# Mutating a minibinder against a YhcH/YjgK/YiaL family protein

The target is a YhcH/YjgK/YiaL family protein from Bacteroidota.

Target sequence: MILDSVDNIEFYKSFNADIYEGLQFIKNAPVDIALGEYPISANVKALVMEYETKIDNGFGYEAHKRVIDIQFPFIGKELVKYVTLDKLSAYTAYDEVKDVTFYRTTEPESEVVIGNGIYGIFFPIDAHAPQHCYSNMPEYIKKIVIKIKVT

Starting binder sequence: SEEARKRRMQLAYAREFFRFVDEELEEIERSEDAEELKEETEREMEEMKEEFEERFGGDFDDFFFEEARDPL

Predicted complex (target, then binder):
Amino acid sequence: MILDSVDNIEFYKSFNADIYEGLQFIKNAPVDIALGEYPISANVKALVMEYETKIDNGFGYEAHKRVIDIQFPFIGKELVKYVTLDKLSAYTAYDEVKDVTFYRTTEPESEVVIGNGIYGIFFPIDAHAPQHCYSNMPEYIKKIVIKIKVT
Amino acid sequence: SEEARKRRMQLAYAREFFRFVDEELEEIERSEDAEELKEETEREMEEMKEEFEERFGGDFDDFFFEEARDPL
Repeated sequence: MILDSVDNIEFYKSFNADIYEGLQFIKNAPVDIALGEYPISANVKALVMEYETKIDNGFGYEAHKRVIDIQFPFIGKELVKYVTLDKLSAYTAYDEVKDVTFYRTTEPESEVVIGNGIYGIFFPIDAHAPQHCYSNMPEYIKKIVIKIKVT
Repeated sequence: SEEARKRRMQLAYAREFFRFVDEELEEIERSEDAEELKEETEREMEEMKEEFEERFGGDFDDFFFEEARDPL
């Protein structure tokens, strides 16, 4: 898992070209970008979505086998819980079409805040539980999620 | 609305499902008969999923995909 500022995206230029392409989209996106899906390249797309944060997100953890996620709230901030897959118990079957499994855990959790210029990168080994309040108050989120195919 | 009320009932059922799963995971952690307890837990989970689907319609796993707002 990577947690970093949009001001530092040039550091990733030689790390992974598809990640860098997704980070460039995030940095160049206008604040009023319409909701929906935006193809970027053969391996990279953006999703623009909105929701309110919750004290309990209602679904626990999710992970993807075939994509890397870059998550960036460009309006609002949210708390994302993080645990590695080896500490999780699946409560759904892996969905081949949706590329998702959902999990529960009783293990200690890590927490990070994304938004206000901070993005998170979640690899296939990084289960994540987004949509949480970083305070005890629901907040509006407008968010870009970059989906990058794993080669 | 009727859709909003149904969704609240589905979320309430999901909370009971999660409470069951979390309690059983903790019990399995403490148990010397963990494999048998895991099998019993899996059977009960399947029964709860079937009850959810009968009561609310639709697929249990798809409900959480929609709640996560993480489309393909």

All structures here were computed, and every change in binding is a prediction rather than a measurement.

## E26Y and P71W

The first variant combined E26Y and P71W, and it ranked far below the starting design. The binder's E26, in helix 1, had rested against target T106, while P71, in the tail, had touched target L47. The variant could not be placed on the target with confidence. Either bulky ring may have been hard to accommodate.

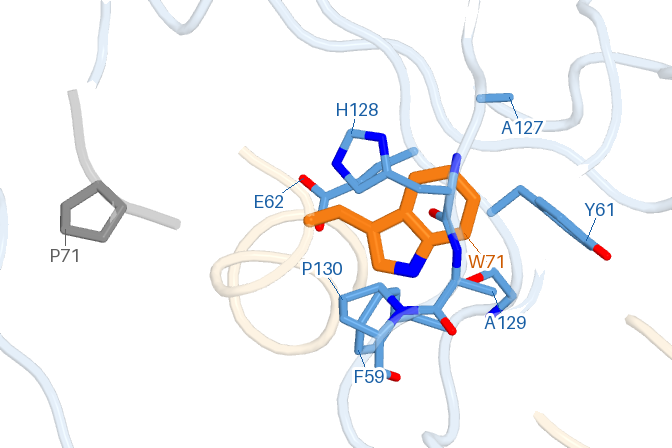
P71W laid onto the earlier pose near target F59, E62 and H128, with the old side chain gray, the new one orange and target residues blue. In every panel, a dashed line is a polar contact in that particular model; the text goes by what most predictions agree on, which may be fewer bonds.

## F18S and F65R

Together, F18S and F65R were predicted to weaken binding greatly. In helix 1, F18 had lain against target F59, Y91 and R104; in helix 3, F65 had covered target K98, V100 and F102. No reliable complex emerged, plausibly because two large hydrophobic side chains became polar at once.

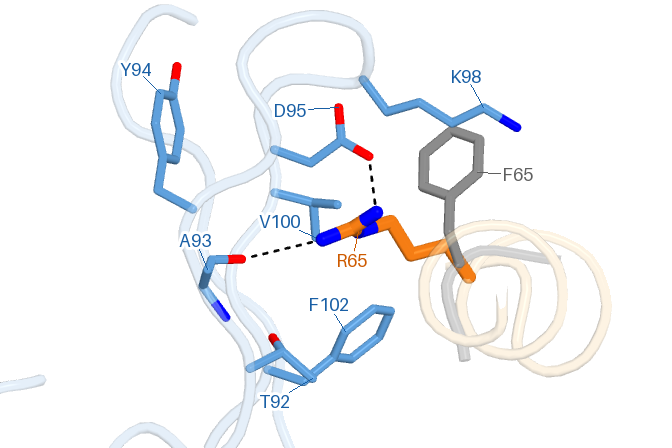
F65R beside target D95, K98, V100 and F102.

## E29M and E67D

With E29M and E67D, the binder ranked much lower. Methionine removed a negative charge near target E107, which looks helpful, but aspartate shortened a side chain that had formed a salt bridge with target K54. The binding pose was uncertain, leaving the cause unclear.

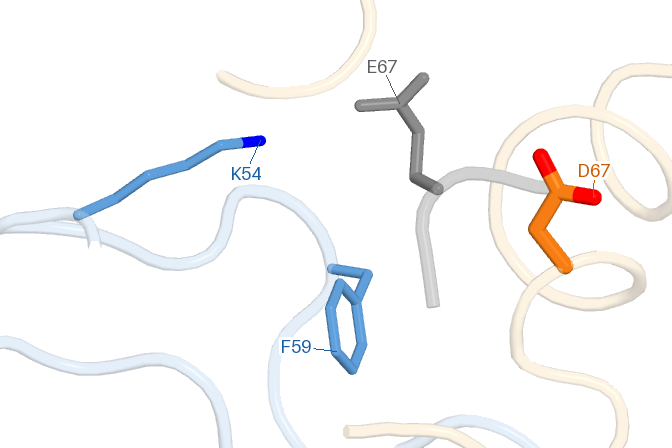
E67D laid onto the earlier pose beside target K54 and F59.

## F18L and L72N

Pairing F18L with L72N sharply weakened predicted binding. The binder's last residue, L72, had touched target V97 and K98 and made a backbone hydrogen bond to K45. No dependable pose was found. Leucine kept position 18 hydrophobic but may have been a poor substitute for a flat ring, and asparagine made the tail more polar.

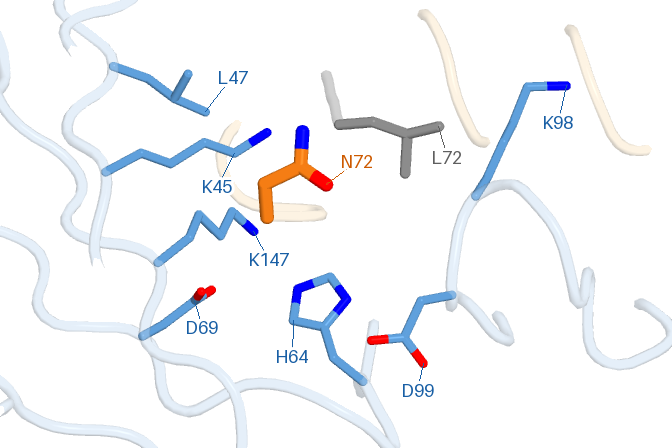
L72N laid onto the earlier pose near target K45, L47 and K98.

## F64V and F65R

The helix 3 mutations F64V and F65R ranked lower than the start. V64 kept the contacts with target Y91 and F102 but fell short of F59. R65 still reached target V100 and F102 and gained a salt bridge to D95, while the binder's D62 lost its bridge to target K98. One charge pair had replaced another, perhaps too little return for giving up aromatic surface.

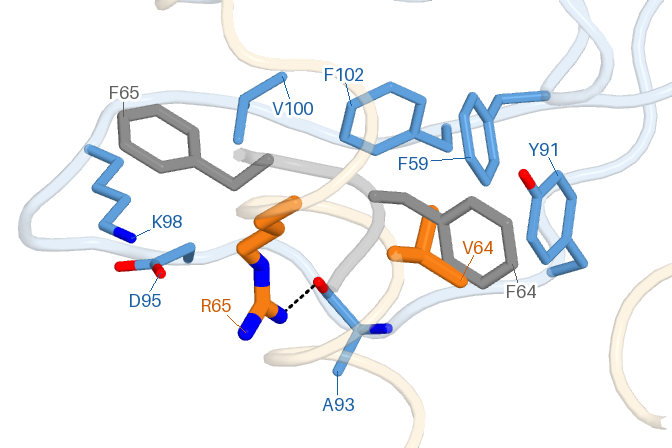
F64V and F65R among target F59, Y91, D95 and F102.

## D22S, D62E and F64I

A variant carrying D22S, D62E and F64I fell far down the ranking. The binder's D22 and D62 had formed salt bridges with target R104 and K98, respectively, and F64 had met target F59, Y91 and F102. Serine cannot make a salt bridge, which may have mattered, but without a trustworthy pose the three effects could not be separated.

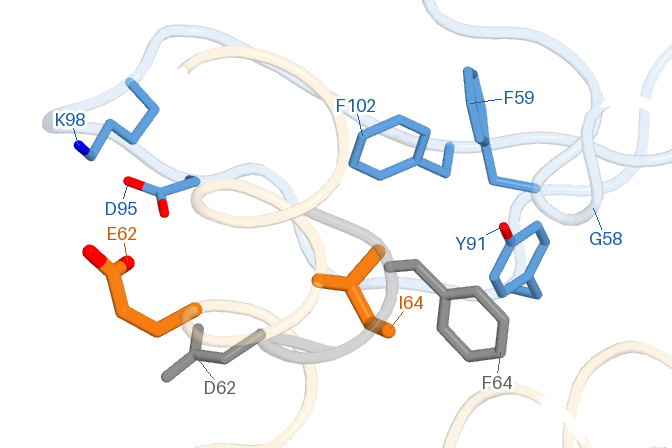
F64I and D62E near target F59, Y91, K98 and F102.

## F18L, K49W and L72F

F18L, K49W and L72F were predicted to weaken binding substantially. Besides removing the ring at 18 and enlarging the last residue, they replaced the helix 2 lysine that had hydrogen-bonded to the backbone of target Y91. Tryptophan seems unlikely to mimic that flexible donor, though the modelled complex was too uncertain to tell.

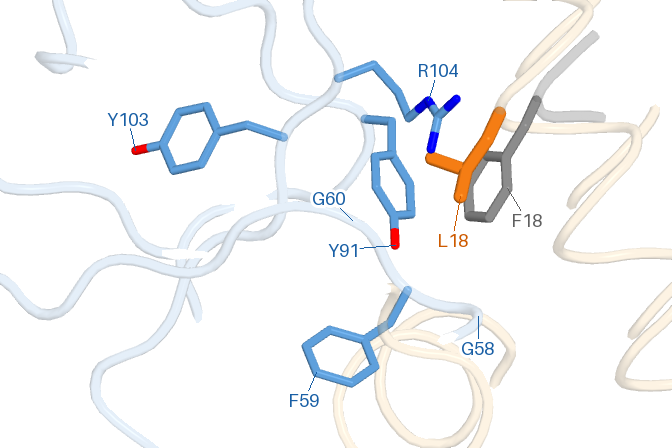
F18L laid onto the earlier pose beside target F59, Y91 and R104.

## E29K and F65Y

E29K with F65Y was predicted to strengthen binding, and this variant became the current lead. The binder's E29 had sat near the like charge of target E107; lysine formed a salt bridge there and a hydrogen bond to target T106. Y65 preserved the ring's contacts with target K98, V100 and F102. Turning repulsion into attraction is the likelier explanation, although neither mutation was tried alone.

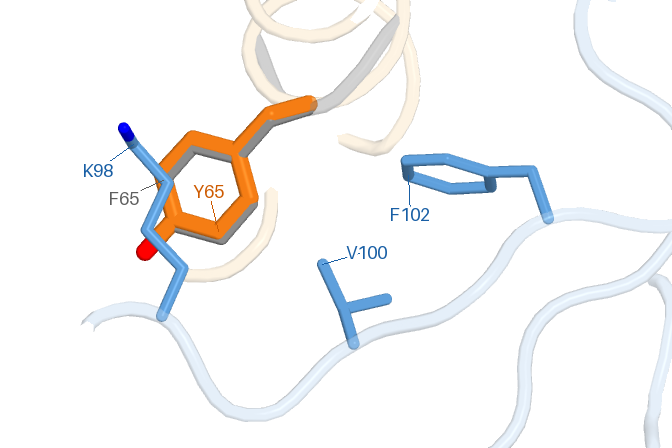
F65Y against target K98, V100 and F102.

## K49L and D61E

Adding K49L and D61E put the binder far below the current lead. Both original residues had hydrogen-bonded to the target's backbone, K49 at Y91 and D61 at A93. Leucine's side chain cannot donate such a bond, and glutamate's extra length may have spoiled the other. No convincing pose remained.

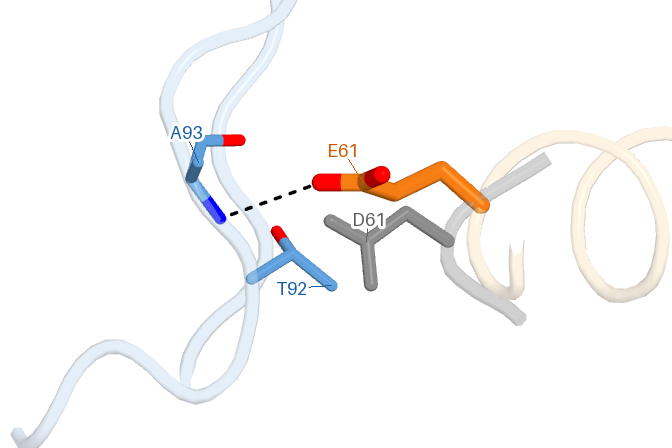
D61E next to target T92 and A93.

## E26V, F64V and L72V

The triple mutation E26V, F64V and L72V ranked higher and was carried forward as the current lead. V26 gave up a hydrogen bond to target T106 and only grazed it, V64 kept target Y91 and F102 but lost F59, and V72 made no lasting contact.

These losses do not explain the gain. Changes elsewhere may have helped: the binder's F18 reached target G58, P71 met target Y51, and R7 no longer sat near the like charge of target K54. Since F64V was tolerated here, its earlier setback may have owed more to F65R.

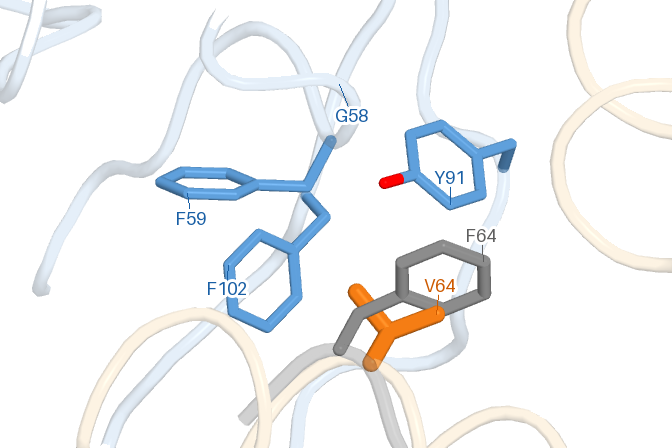
F64V among target G58, F59, Y91 and F102.

## F18V, E42D and D70P

Predicted binding weakened with F18V, E42D and D70P. V18 still touched target Y91 and R104 but no longer reached G58 or F59. Position 42 stayed clear of the target, while P70 gained contacts with target M49 and Y51 that D70 had lacked. The binder's A14, V64 and E67 now met target F59, apparently without making up for the missing ring.

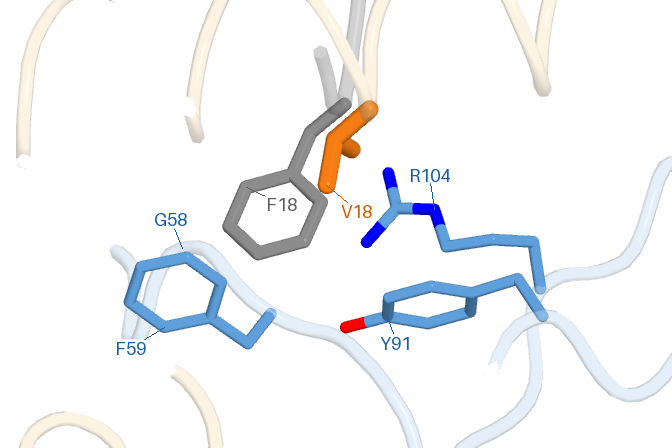
F18V with target G58, F59, Y91 and R104.

## L25P, F60Y and R69G

The combination of L25P, F60Y and R69G ranked far lower, and its position on the target was unresolved. In the current lead, L25 lay against target S89 and R104, F60 touched target Y91, and R69 had a salt bridge to target E62. Proline in helix 1 and glycine in helix 3 could both have destabilized the binder.

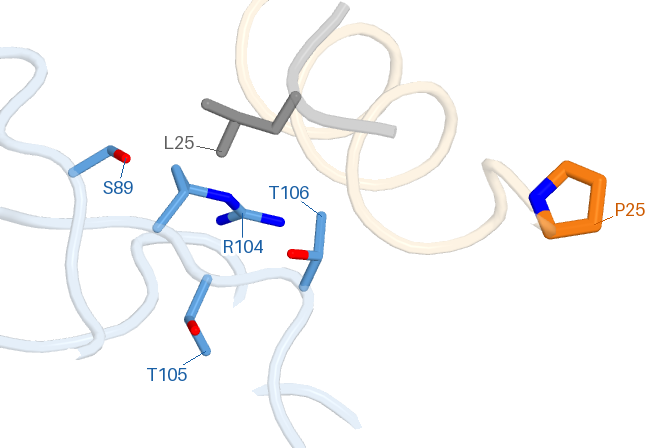
L25P laid onto the earlier pose near target S89, R104 and T106.

## F17T, Y65W and R69G

A large loss in predicted binding followed F17T, Y65W and R69G. W65 touched the same target residues as tyrosine had. However, T17 lost the phenylalanine's contact with target Y91, and G69 could only brush target E62 and F102, with the salt bridge gone. Those two losses seem the likelier causes.

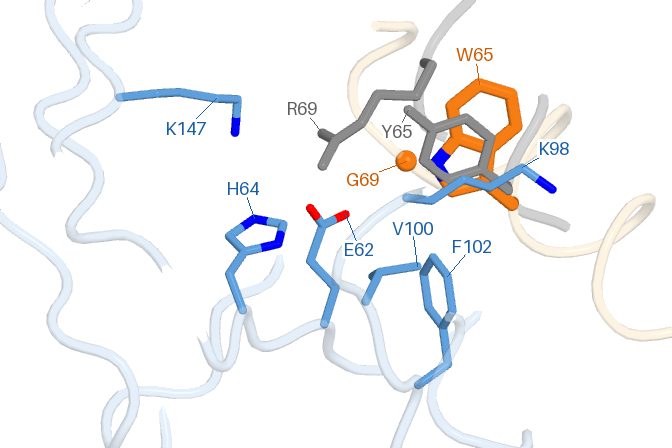
Y65W and R69G near target E62, K98, V100 and F102.

## F18V and P71N

F18V alongside P71N ranked well below the current lead, by a large margin. V18 kept target F59, Y91 and R104 but lost G58. N71 left the proline's place at target Y51 and Q131 for N57 and a backbone hydrogen bond to K54. The binder's A68 also lost target F59 and its hydrogen bond to Q131, suggesting that the end of helix 3 had been unseated.

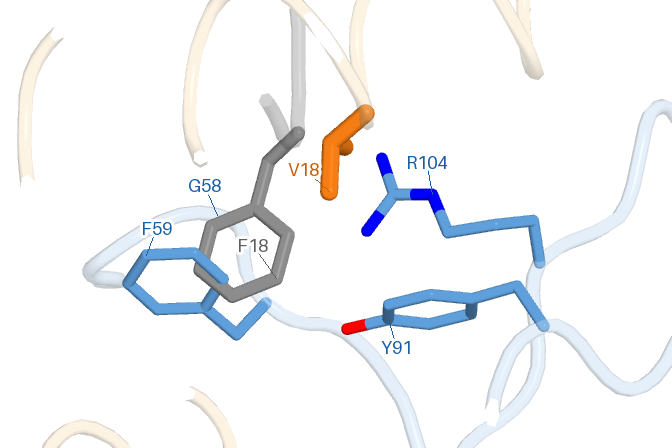
F18V beside target G58, F59, Y91 and R104.

## F18Y and E66D

F18Y and E66D were predicted to strengthen binding, making this variant the current lead. Y18 touched target G58, F59, Y91 and R104 just as phenylalanine had, and position 66 had no persistent target contact before or after. Tyrosine's hydroxyl might suit the polar surroundings of R104, but the contacts did not explain the improvement or show which mutation produced it.

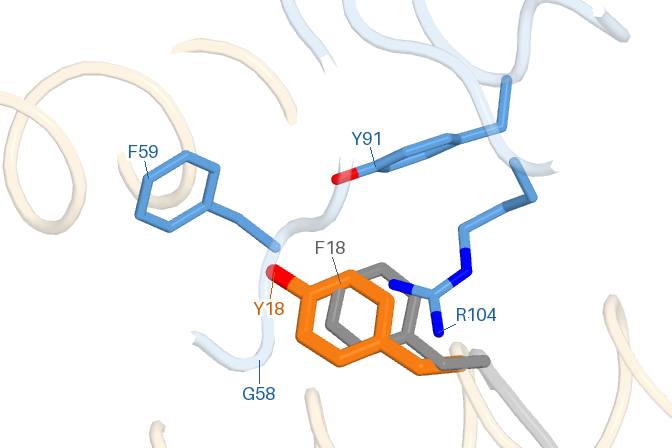
F18Y against target G58, F59, Y91 and R104.

## Y18V, D70P and P71N

With Y18V, D70P and P71N, predicted binding was much weaker. V18 lost target G58 and F59. In the tail, P70 met target M49 and Y51, and N71 traded the proline's contacts for a hydrogen bond between its backbone and that of target E50. The new tail contacts apparently could not offset what was lost.

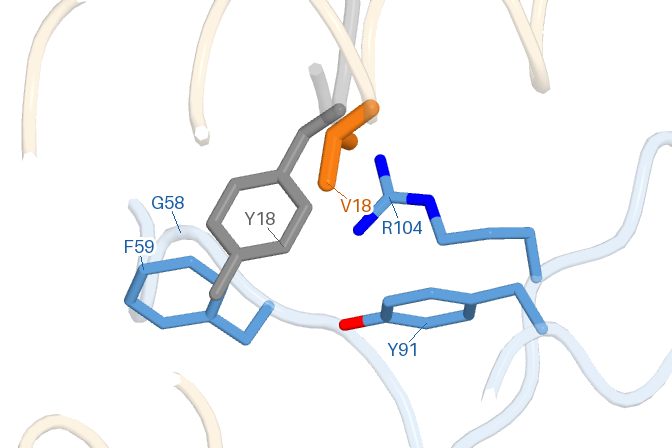
Y18V with target G58, F59, Y91 and R104.

## Y18N, Y65N and R69Y

The variant with Y18N, Y65N and R69Y ranked far lower, and the binder shifted on the target. N18 hydrogen-bonded to the backbone of target G58 but lost F59 and Y91; N65 bonded to target D95 but lost V100. Y69 exchanged the salt bridge to target E62 for contact with M49. Small polar side chains seemed poor replacements for the rings, even with new hydrogen bonds.

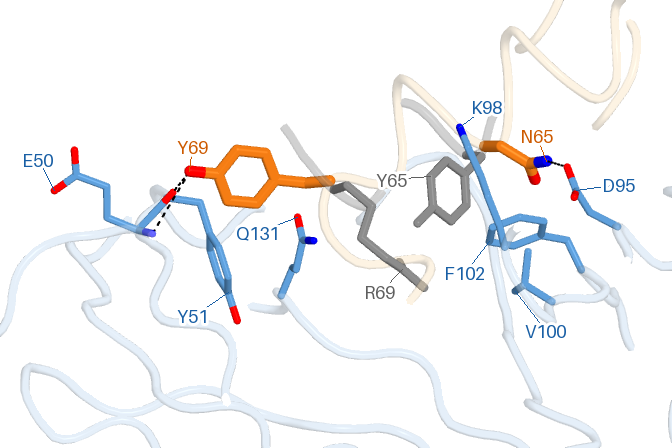
R69Y and Y65N near target Y51, D95, V100 and F102.

## Y18V and D70P

Y18V and D70P, with P71 left intact, were predicted to weaken binding markedly. V18 retained target F59, Y91 and R104 but lost G58. P70 picked up target Y51 as the binder's P71 lost it, and A68 slipped off target F59. The large drop therefore did not require P71N.

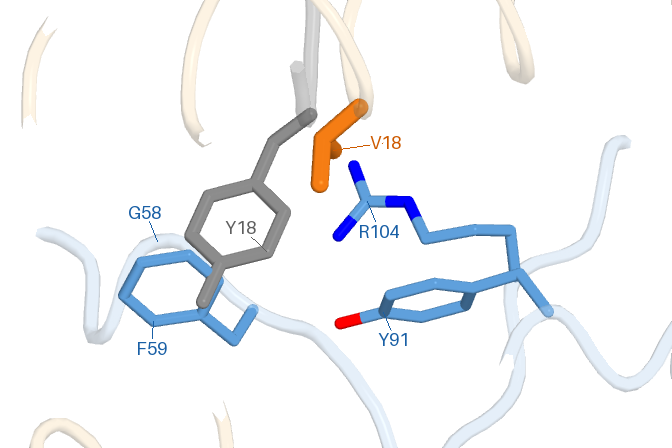
Y18V near target G58, F59, Y91 and R104.

## Y18V and P71N

Keeping D70 while making Y18V and P71N also gave a far lower ranking. V18 again lost target G58, and N71 hydrogen-bonded to target Q131. The pose shifted, breaking the binder's A68 hydrogen bond to Q131 and R69 salt bridge to target E62. Valine at 18 was the common thread in these related variants, making it the main suspect, though it always came with a tail mutation.

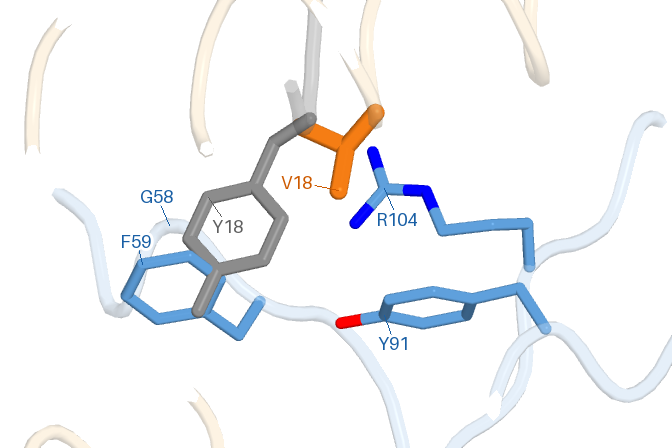
Y18V alongside target G58, F59, Y91 and R104.

## The final design

The best design carried F18Y, E26V, E29K, F64V, F65Y, E66D and L72V. It ranked far above the start, with a confidently predicted interface.

Final binder sequence: SEEARKRRMQLAYAREFYRFVDEELVEIKRSEDAEELKEETEREMEEMKEEFEERFGGDFDDFVYDEARDPV

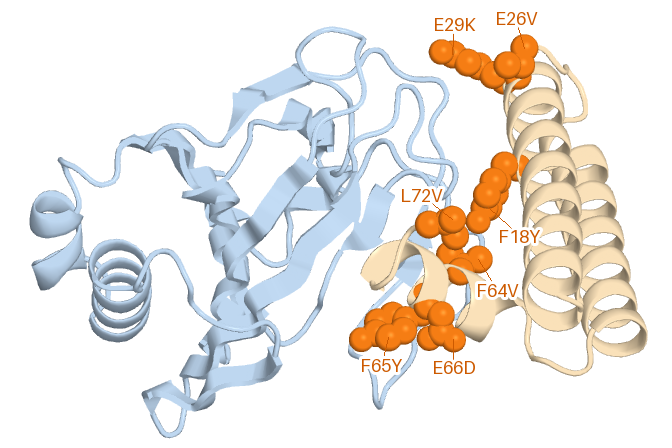
The whole final complex, with the target pale blue, the binder pale orange and side chains that differ from the start shown as orange spheres.

## What this target wants from a binder

The predictions favored aromatic rings at binder positions 18 and 65, with tyrosine at both in the best design. The first covered target G58, F59, Y91 and R104, and the second covered K98, V100 and F102. The binder's F17, M45, F60 and V64 added hydrophobic contact around target Y91, with valine sufficient at 64, while V21 and L25 lay along target R104.

Around this core, the favored design matched charges: binder D22 with target R104, K29 with E107, D62 with K98, and R69 with E62. The binder's K49 and D61 hydrogen-bonded to the target backbone at Y91 and A93, and A68 and P71 held the end of the binder against target Q131.

The predictions argued against non-aromatic residues at 18 or 65, against replacing K49, R69 or P71, and against proline or glycine in the contacting helices. Because mutations always came in groups, these are patterns rather than isolated effects. New contacts alone were a poor guide: the higher-ranking variants all kept the two rings and the charge pairs around them.